Mutating a minibinder against Fnr

The target is the bacterial fumarate/nitrate reduction transcriptional regulator Fnr.

Target sequence: AIHCQDCSISQLCIPFTLNESELDQLDQIIERKKPIQKGQELFKAGDELRSLYAIRSGTIKSYTITEQGDEQITAFHLAGDLVGFDAITGDQHPSFAQALETSMVCEIPYEILGDLSGKMPKLRQQIMRLMSNEIKGDQEMILLLSKKNAEERLAAFLYNLSTRFS

Starting binder sequence: DITREFREILEDGARLIFGDDPEDSPELRRAAARLLKRLRTNPHDLFRDLRKARSESSSPATAPAAAIDIIRRYAR

Modelled complex:
């Protein structure tokens, strides 16, 4: 199993800025599950909030389903992203998250993460930074869907991806 | 690998880009399809140019125009 201090994406992910002792505490609560295959879901709308998911490798699509039954993509998540924040408000996932390719994720029990972040300011700040980045991405998606034509959407889409792929 | 991850996003990304916008021209859709097909194999030069344009932009509002010019160059 891969530990947080040995993880290749640690500087992009939740353990960023943590010292060795803090990394050990976080590492003890993380559940490293089998790979998620293309097409499998991390969670579905309606599922109880139990965990947040840190993407170690691969690609996860977040989406909602309209009243007409159409899928509306809300985000693409890559290594370093933490997925599931939108469930915190209602203790239930309002959206779907599906693997677009074989993906490795770290499952982080939400209640325990909350307790740990209460006593580790750097962990709390990193979680807030990750939430803020997701809000920014959601705002960009709103503009893309509501105010941009296809050429502008393509530019915005590729522009965003260019900052996420090094 | 960045190329593999990018490839997996492309189909769903294309749906997002080309959804049901009635103002889209067939020519633009075909040019975008050619660009996306090219990028499946080698996105590195485009991404470098886009990152450079962003770093040189004085504001987020001007960055989209520069990005459009770059994308048109790669789409021809």
């Amino acid at each position: 199993a891969i530990h947080c201090q040995d993880c290749s994406i640690s500087q992009l992910c939740i353990p960023f800025t943590l010292n060795e002792s803090e990394l050990d505490q976080l590492d003890q609560i993380i559940e490293r599950k089998k790979p998620i295959q293309k097409g499998q879901e991390l969670f579905k709308a309606g599922d109880e909030l139990r965990s947040l998911y840190a993407i170690r490798s691969g690609t996860i699509k977040s989406y909602t389903i309209t009243e007409q039954g159409d899928e509306q993509i809300t985000a693409f998540h890559l290594a370093g992203d933490l997925v599931g924040f939108d469930a915190i408000t209602g203790d239930q996932h309002p959206s779907f998250a599906q693997a677009l390719e074989t993906s490795m994720v770290c499952e982080i029990p939400y209640e325990i993460l909350g307790d740990l972040s209460g006593k580790m300011p750097k962990l709390r700040q990193q979680i807030m930074r990750l939430m803020s980045n997701e809000i920014k991405g959601d705002q960009e998606m709103i503009l893309l869907l509501s105010k941009k034509n296809a050429e502008e959407r393509l530019a915005a889409f590729l522009y965003n991806l260019s900052t996420r792929f090094s | 690998d960045i190329t593999r991850e990018f490839r997996e996003i492309l189909e769903d990304g294309a749906r997002l880009i080309f959804g049901d916008d009635p103002e889209d021209s067939p020519e633009l859709r075909r040019a975008a399809a050619r660009l996306l097909k090219r990028l499946r194999t080698n996105p590195h030069d485009l991404f470098r140019d886009l990152r450079k344009a962003r770093s040189e932009s004085s504001s987020p509002a001007t960055a989209p125009a520069a990005a459009i010019d770059i994308i048109r160059r790669y789409a021809r």

All structures and effects on binding described here are computed, resting on a model's assessment of the predicted interface rather than on measurement.

What does R15K, in the binder's first helix, do to the starting design?

Computed binding goes up. The binder's Arg15 forms a salt bridge with target Glu71 but also lies near the like charge of target Lys61, whereas the lysine has no steady target contact in this variant. Binder Asp24 gains a salt bridge with target Arg153, and some packing on target Ala150 is lost. Eased repulsion or the new bridge may explain the gain. This variant becomes the parent, the best design so far, on which further mutations are made and judged.

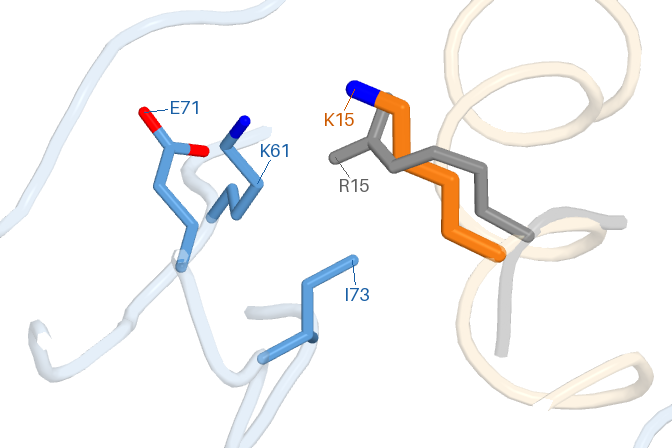
R15K is shown with the old side chain in gray, the new one in orange, and target Lys61, Glu71 and Ile73 in blue. Dashes in these pictures mark polar contacts in a single prediction; the text counts only contacts that most of the models share.

How does A67Q, in the fourth helix, fare?

It is predicted to be advantageous. Both side chains rest against target Tyr159, but the longer glutamine can plausibly cover more of the ring. Elsewhere, binder Ile17 and Phe18 regain target Ala150 and binder Phe47 reaches target Leu161, while binder Asp24 loses its contacts. A67Q joins the parent.

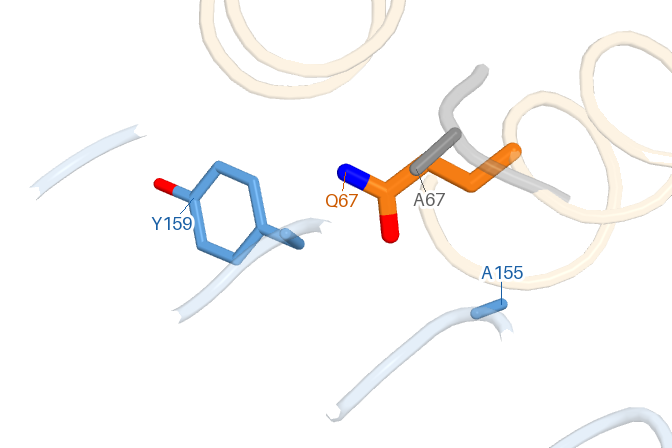
A67Q is shown beside target Ala155 and Tyr159.

What happens when D24E lengthens an acidic side chain in a binder loop?

Computed binding stays about the same. Neither the parent's aspartate nor the glutamate holds a lasting contact with the target, so the extra reach seems to find no use. The parent keeps Asp24.

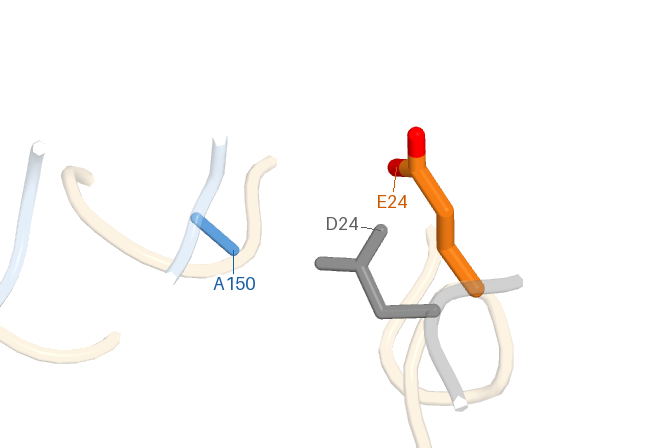
D24E is drawn with target Ala150.

What is the effect of R54Y in the third helix?

The mutation is predicted to be tolerated, with no clear gain. Tyrosine lies against target Tyr159 just as arginine does, which suggests that this contact does not need a positive charge. The parent is unchanged.

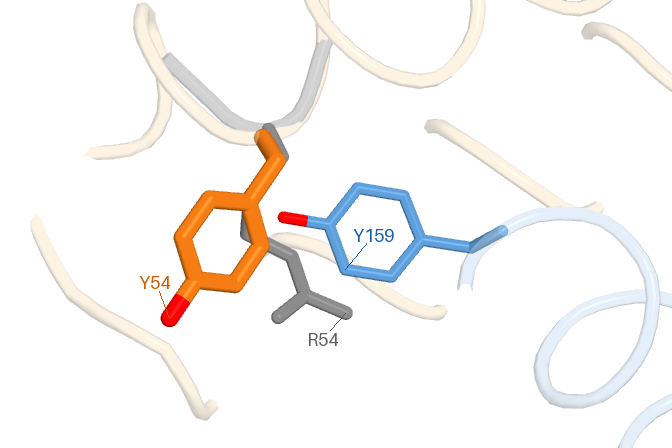
R54Y appears next to target Tyr159.

How does the design respond to R72A in the fourth helix?

Computed binding goes down sharply. Binder Arg72 forms a salt bridge with target Glu151, which a short, uncharged alanine cannot do. The variant cannot be placed reliably on the target, so its contacts are unknown, but losing that charge pair is the likely cause. Arg72 stays.

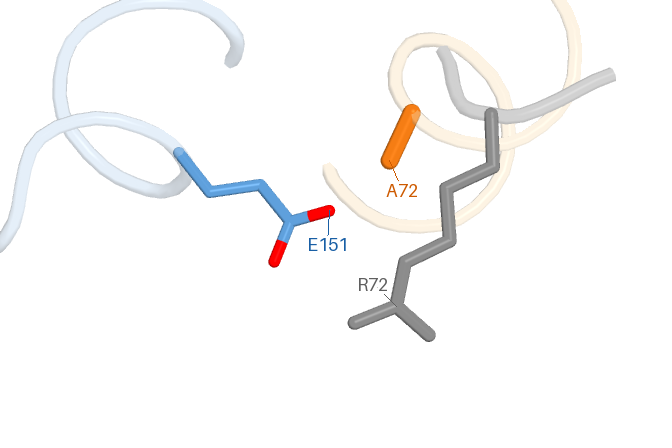
R72A is shown near target Glu151, with the variant laid onto the parent's pose.

What comes of pairing F6I in the first helix with G19R in the loop after it?

Together they are predicted to be advantageous. Binder Phe6 sits against target Leu158 and Leu161, while the smaller, branched isoleucine meets target Phe165 instead. Neither glycine nor arginine at binder position 19 makes a steady contact here. Binder Glu8 also shifts from target Glu101 to Leu100, and binder Ile17 loses its packing on target Ala150 and Arg153. Neither mutation is tested alone, so the credit cannot be divided. Both enter the parent.

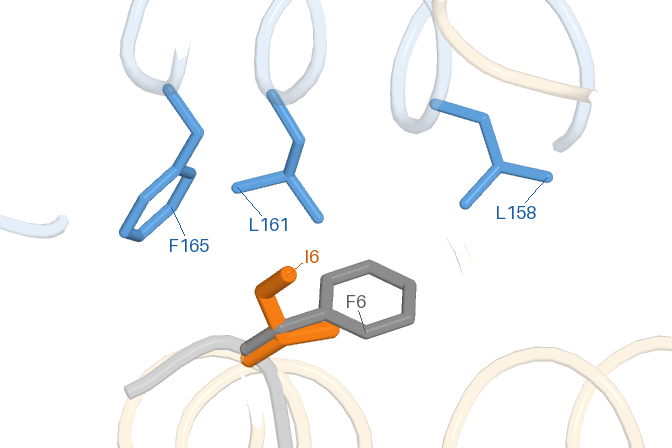
F6I is shown with target Leu158, Leu161 and Phe165.

What does L16A do in the first helix?

It is predicted to be damaging. Binder Leu16 nestles against target Ile73, Met141 and Phe157, and its backbone hydrogen bonds to target Arg153. Of these, alanine keeps only Ile73. A methyl group is probably too small for this hydrophobic patch, and added packing by binder Ile17 and Ile71 does not make up the loss. The parent retains Leu16.

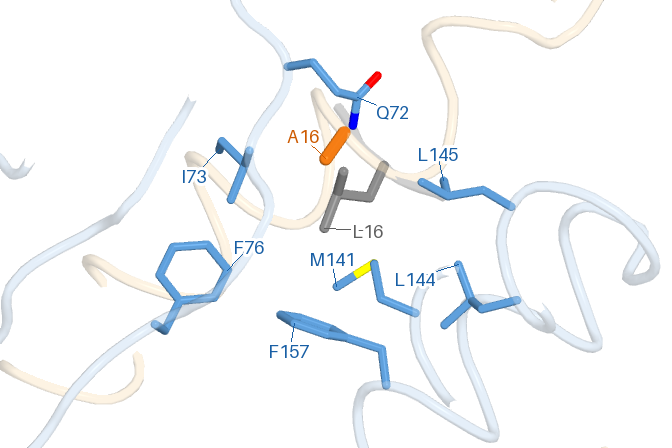
L16A is drawn among target residues including Ile73, Met141 and Phe157.

And if G13A adds a methyl group to the same helix?

Computed binding is essentially unchanged. Binder Gly13 only grazes target Phe76 and Phe157, and alanine makes fuller contact with Phe157. Meanwhile binder Ile9 loses touch with target Phe165, so the changes may cancel. The mutation is not carried forward.

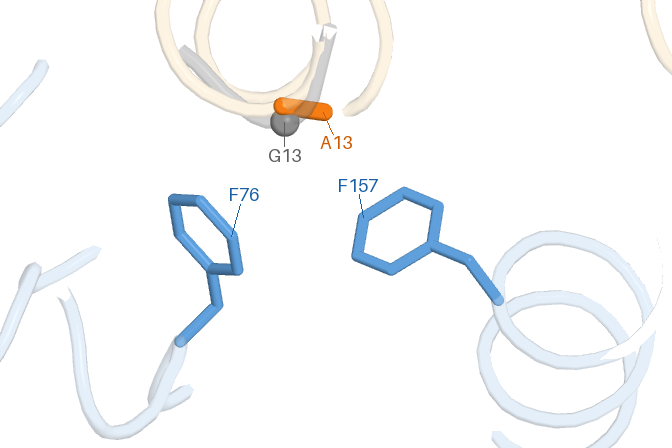
G13A appears beside target Phe76 and Phe157.

How do L28A in the second helix and R72F in the fourth fare together?

The pair is predicted to be severely damaging. Binder Leu28 presses against target Ala150 and Glu151, which alanine hardly reaches. Phenylalanine at binder position 72 touches Glu151 but cannot replace the salt bridge. Binder Leu50 also comes away from target Leu158 and Tyr159. Given the result for R72A, the missing bridge is a plausible cause, though the share due to L28A is unknown. Neither mutation is kept.

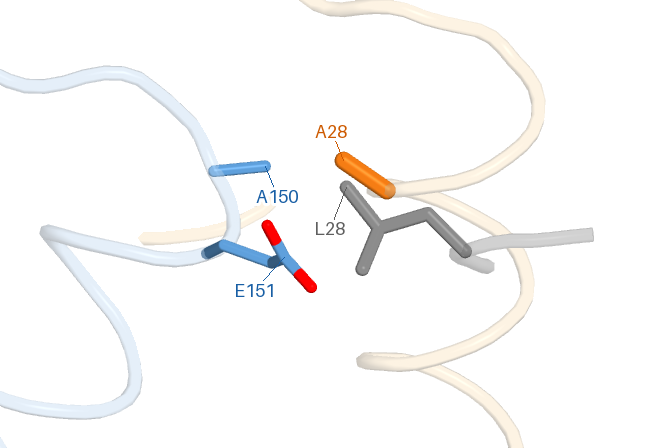
L28A is shown with target Ala150 and Glu151.

What happens when L16I swaps leucine for its isomer in the first helix?

The swap is predicted to be tolerated, leaving the variant level with the parent. Isoleucine keeps the contacts with target Ile73 and Met141 and the backbone hydrogen bond to Arg153, while trading target Phe157 for Phe76. Set beside L16A, this suggests that hydrophobic bulk matters more here than exact shape. The parent stays as it is.

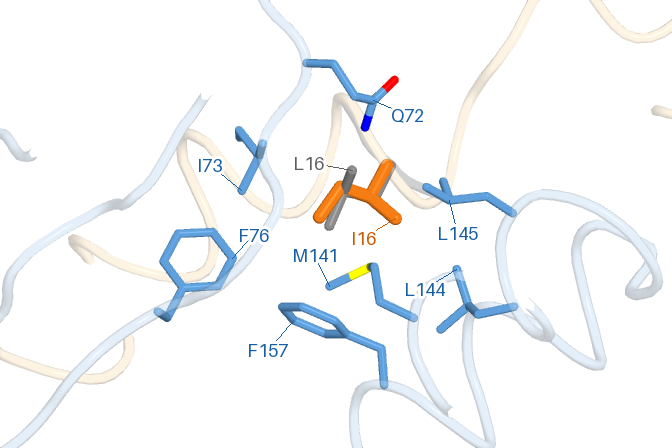
L16I is drawn among target residues including Ile73, Phe76, Met141 and Phe157.

What follows from L46R in the third helix?

Computed binding goes down steeply. Binder Leu46 only brushes target Leu158, and the arginine variant has no dependable modelled position on the target, so the contacts do not explain the drop. The leucine may support the binder's own hydrophobic core, where a charge would be hard to accommodate. Leu46 remains.

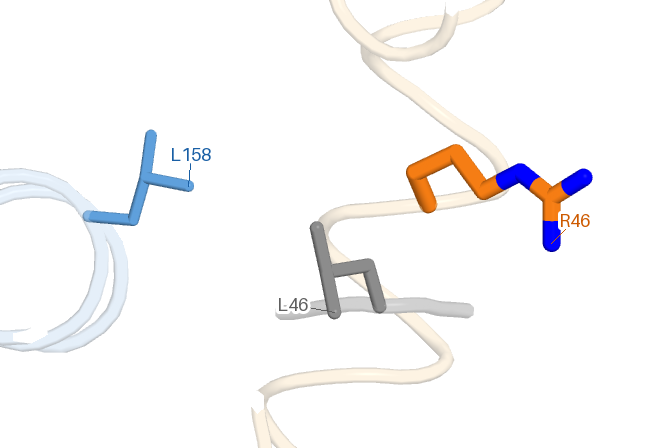
L46R is shown near target Leu158.

How does R51N, also in the third helix, compare with the parent?

This mutation is predicted to be damaging. Binder Arg51 lies against target Ser162 and hydrogen bonds to its backbone. Asparagine still touches and hydrogen bonds to that serine, so the local contacts explain little. The shorter side chain may shift the binder, since binder Glu8 loses target Leu100 and binder Ile68 loses target Glu152 even as other contacts form. The parent keeps Arg51.

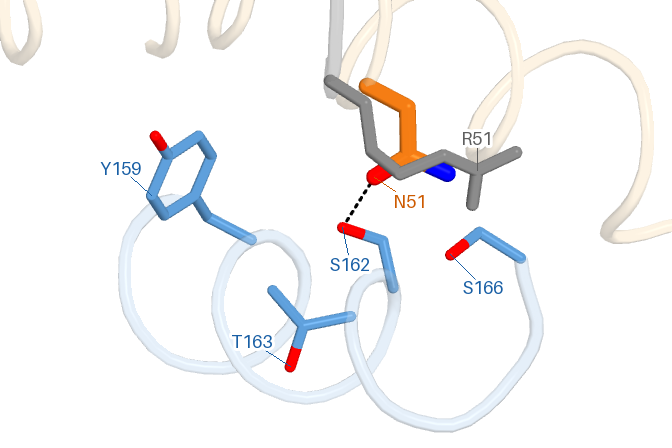
R51N appears with target Tyr159, Ser162, Thr163 and Ser166.

What does F47A do in that helix?

It sends computed binding far down. The ring of binder Phe47 rests on target Leu161 and Ser162, and with alanine there is no trustworthy model of the complex. The large nonpolar side chain probably helps seat the third helix against the target, a job a methyl group is too small for. The variant is set aside.

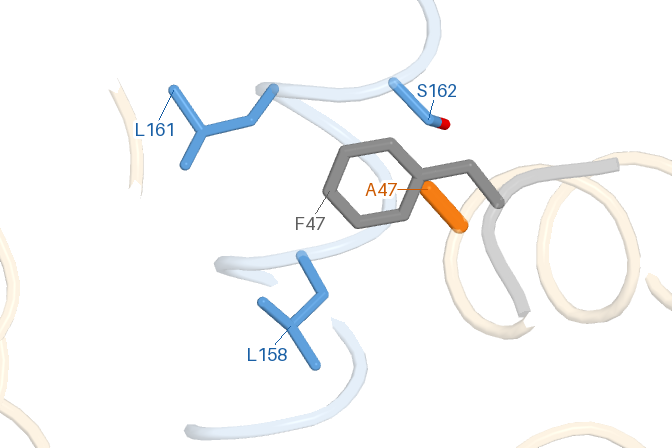
F47A is drawn with target Leu158, Leu161 and Ser162.

What if Q67N shortens an amide side chain in the fourth helix?

Computed binding goes down. Binder Gln67 lies against target Tyr159, whereas asparagine, one carbon shorter, only skims that residue and target Ala155. Binder Ile68 also loses target Glu152. With both alanine and asparagine faring worse than glutamine, reach appears to matter more than simply having an amide. Gln67 is retained.

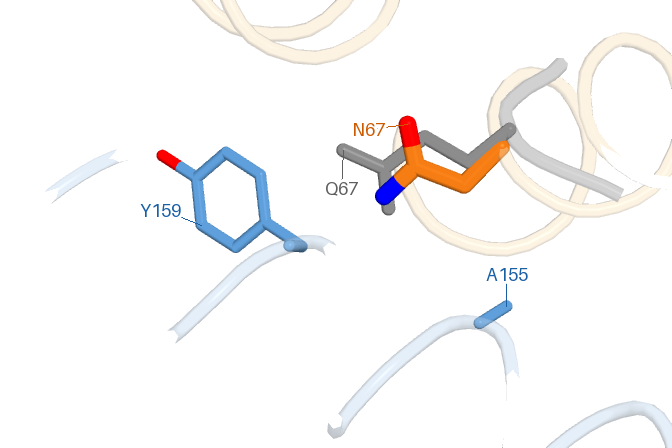
Q67N is shown beside target Ala155 and Tyr159.

How does a small polar residue, introduced by F47S, fare in the third helix?

It is predicted to be highly damaging. Serine gives up the phenylalanine's contact with target Leu161 and scarcely reaches target Ser162, and binder Ile9 loses target Phe165. As with F47A, the likely problem is missing nonpolar bulk, which a hydroxyl does not replace. Phe47 stays in the parent.

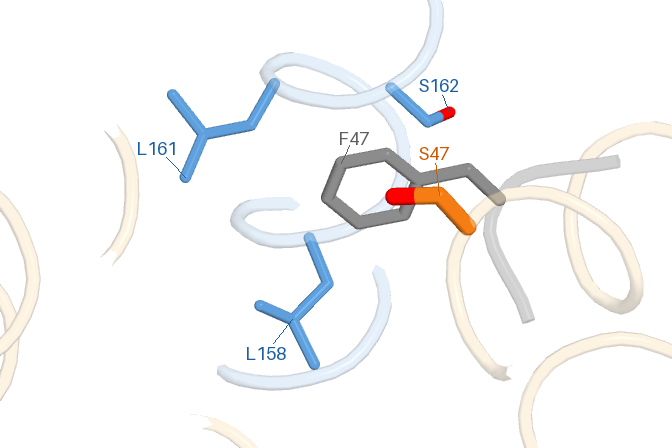
F47S appears with target Leu158, Leu161 and Ser162.

What is the effect of I2R, in the loop at the binder's N terminus?

Computed binding goes up. Arginine leans on target Phe165 as isoleucine does, and its long chain and flat, charged tip can suit an aromatic ring at an exposed edge. Binder Leu10 also gains contact with target Leu161, and binder Glu8 with target Glu101, so the benefit may be partly indirect. I2R is added to the parent.

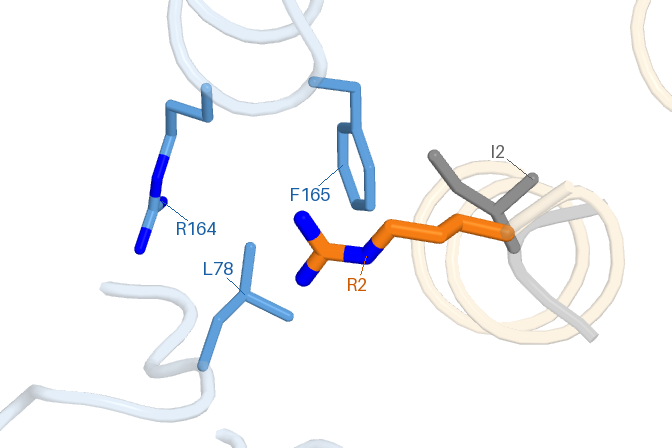
I2R is shown with target Leu78, Arg164 and Phe165.

What happens with L10Q in the first helix?

The change is predicted to be strongly damaging. Binder Leu10 meets target Leu161, while glutamine finds no lasting partner on the target. Binder Leu16 also loses target Phe157, and binder Arg19 loses the packing it has in this parent against target Arg153. A polar amide in these nonpolar surroundings may unsettle the way the helix sits. Leu10 is kept.

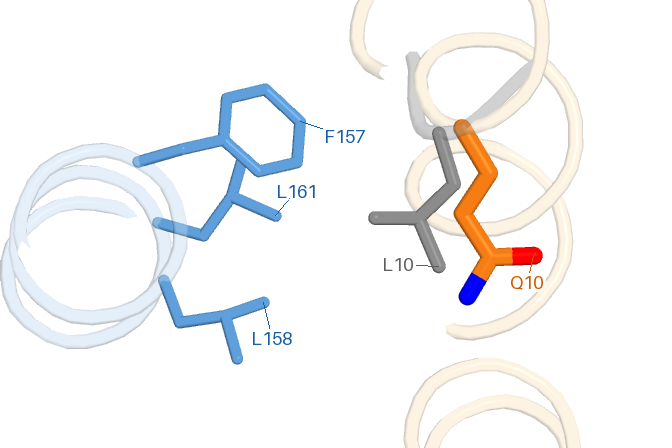
L10Q is drawn beside target Phe157, Leu158 and Leu161.

How does the design respond to L35Y in the second helix?

Computed binding goes down. Binder Leu35 makes only glancing contact with target Leu154 and Leu158, whereas tyrosine settles against Leu154 and hydrogen bonds to target Glu151. Binder Asp24 gains target Ala150, and binder Glu8 loses target Glu101. These mostly added contacts do not explain the decline, though the larger ring might crowd the binder's own helices. The parent is unchanged.

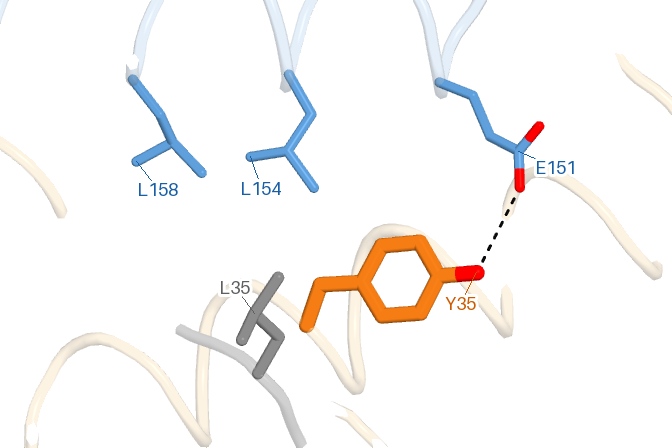
L35Y appears with target Glu151, Leu154 and Leu158.

Which design comes out best overall?

It is the parent carrying I2R, F6I, R15K, G19R and A67Q. Its computed binding is far better than that of the starting design, and its interface is predicted with confidence.

Final binder sequence: DRTREIREILEDGAKLIFRDDPEDSPELRRAAARLLKRLRTNPHDLFRDLRKARSESSSPATAPAAQIDIIRRYAR

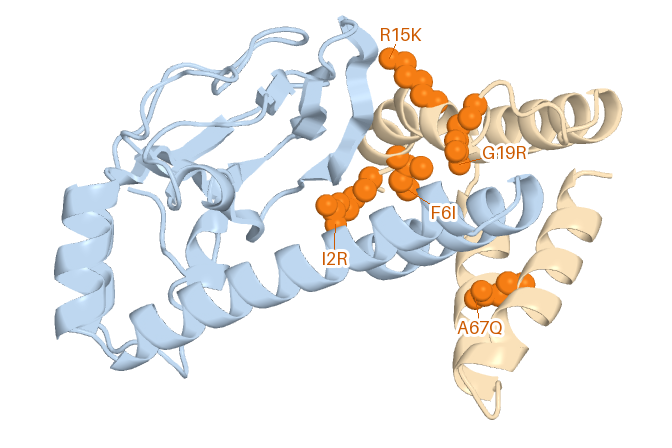
The whole final complex is shown with the target in pale blue, the binder in pale orange, and the side chains that differ from the start as orange spheres.

What does this target want from a binder?

The predictions favor nonpolar coverage of the target helix bearing Leu154, Phe157, Leu158, Leu161 and Phe165, and of nearby Phe76 and Met141. On the binder, that means a large ring at position 47, leucine at 10, and leucine or isoleucine at 16. Binder Ile9, Ile17, Leu50 and Ile71 also line this surface in the model, though none is tested by mutation.

Around that center, the predictions favor long polar side chains on the binder: Arg72 to pair with target Glu151, Gln67 to reach target Tyr159, Arg51 to bond with the backbone of target Ser162, and Arg2 against target Phe165. Lysine is preferred to arginine at binder position 15, although it too lies near target Lys61 in the final model. Binder Ile6 and Arg19 are supported only as a pair, with Arg19 reaching target Leu145 and Arg153 in that model. Binder positions 13, 24 and 54 accept the substitutions tried without benefit.

The predictions argue against shrinking binder residues 16, 47, 51 or 67, removing the positive charge at 72, putting polar or charged side chains in place of Leu10 or Leu46, and enlarging Leu35 to tyrosine.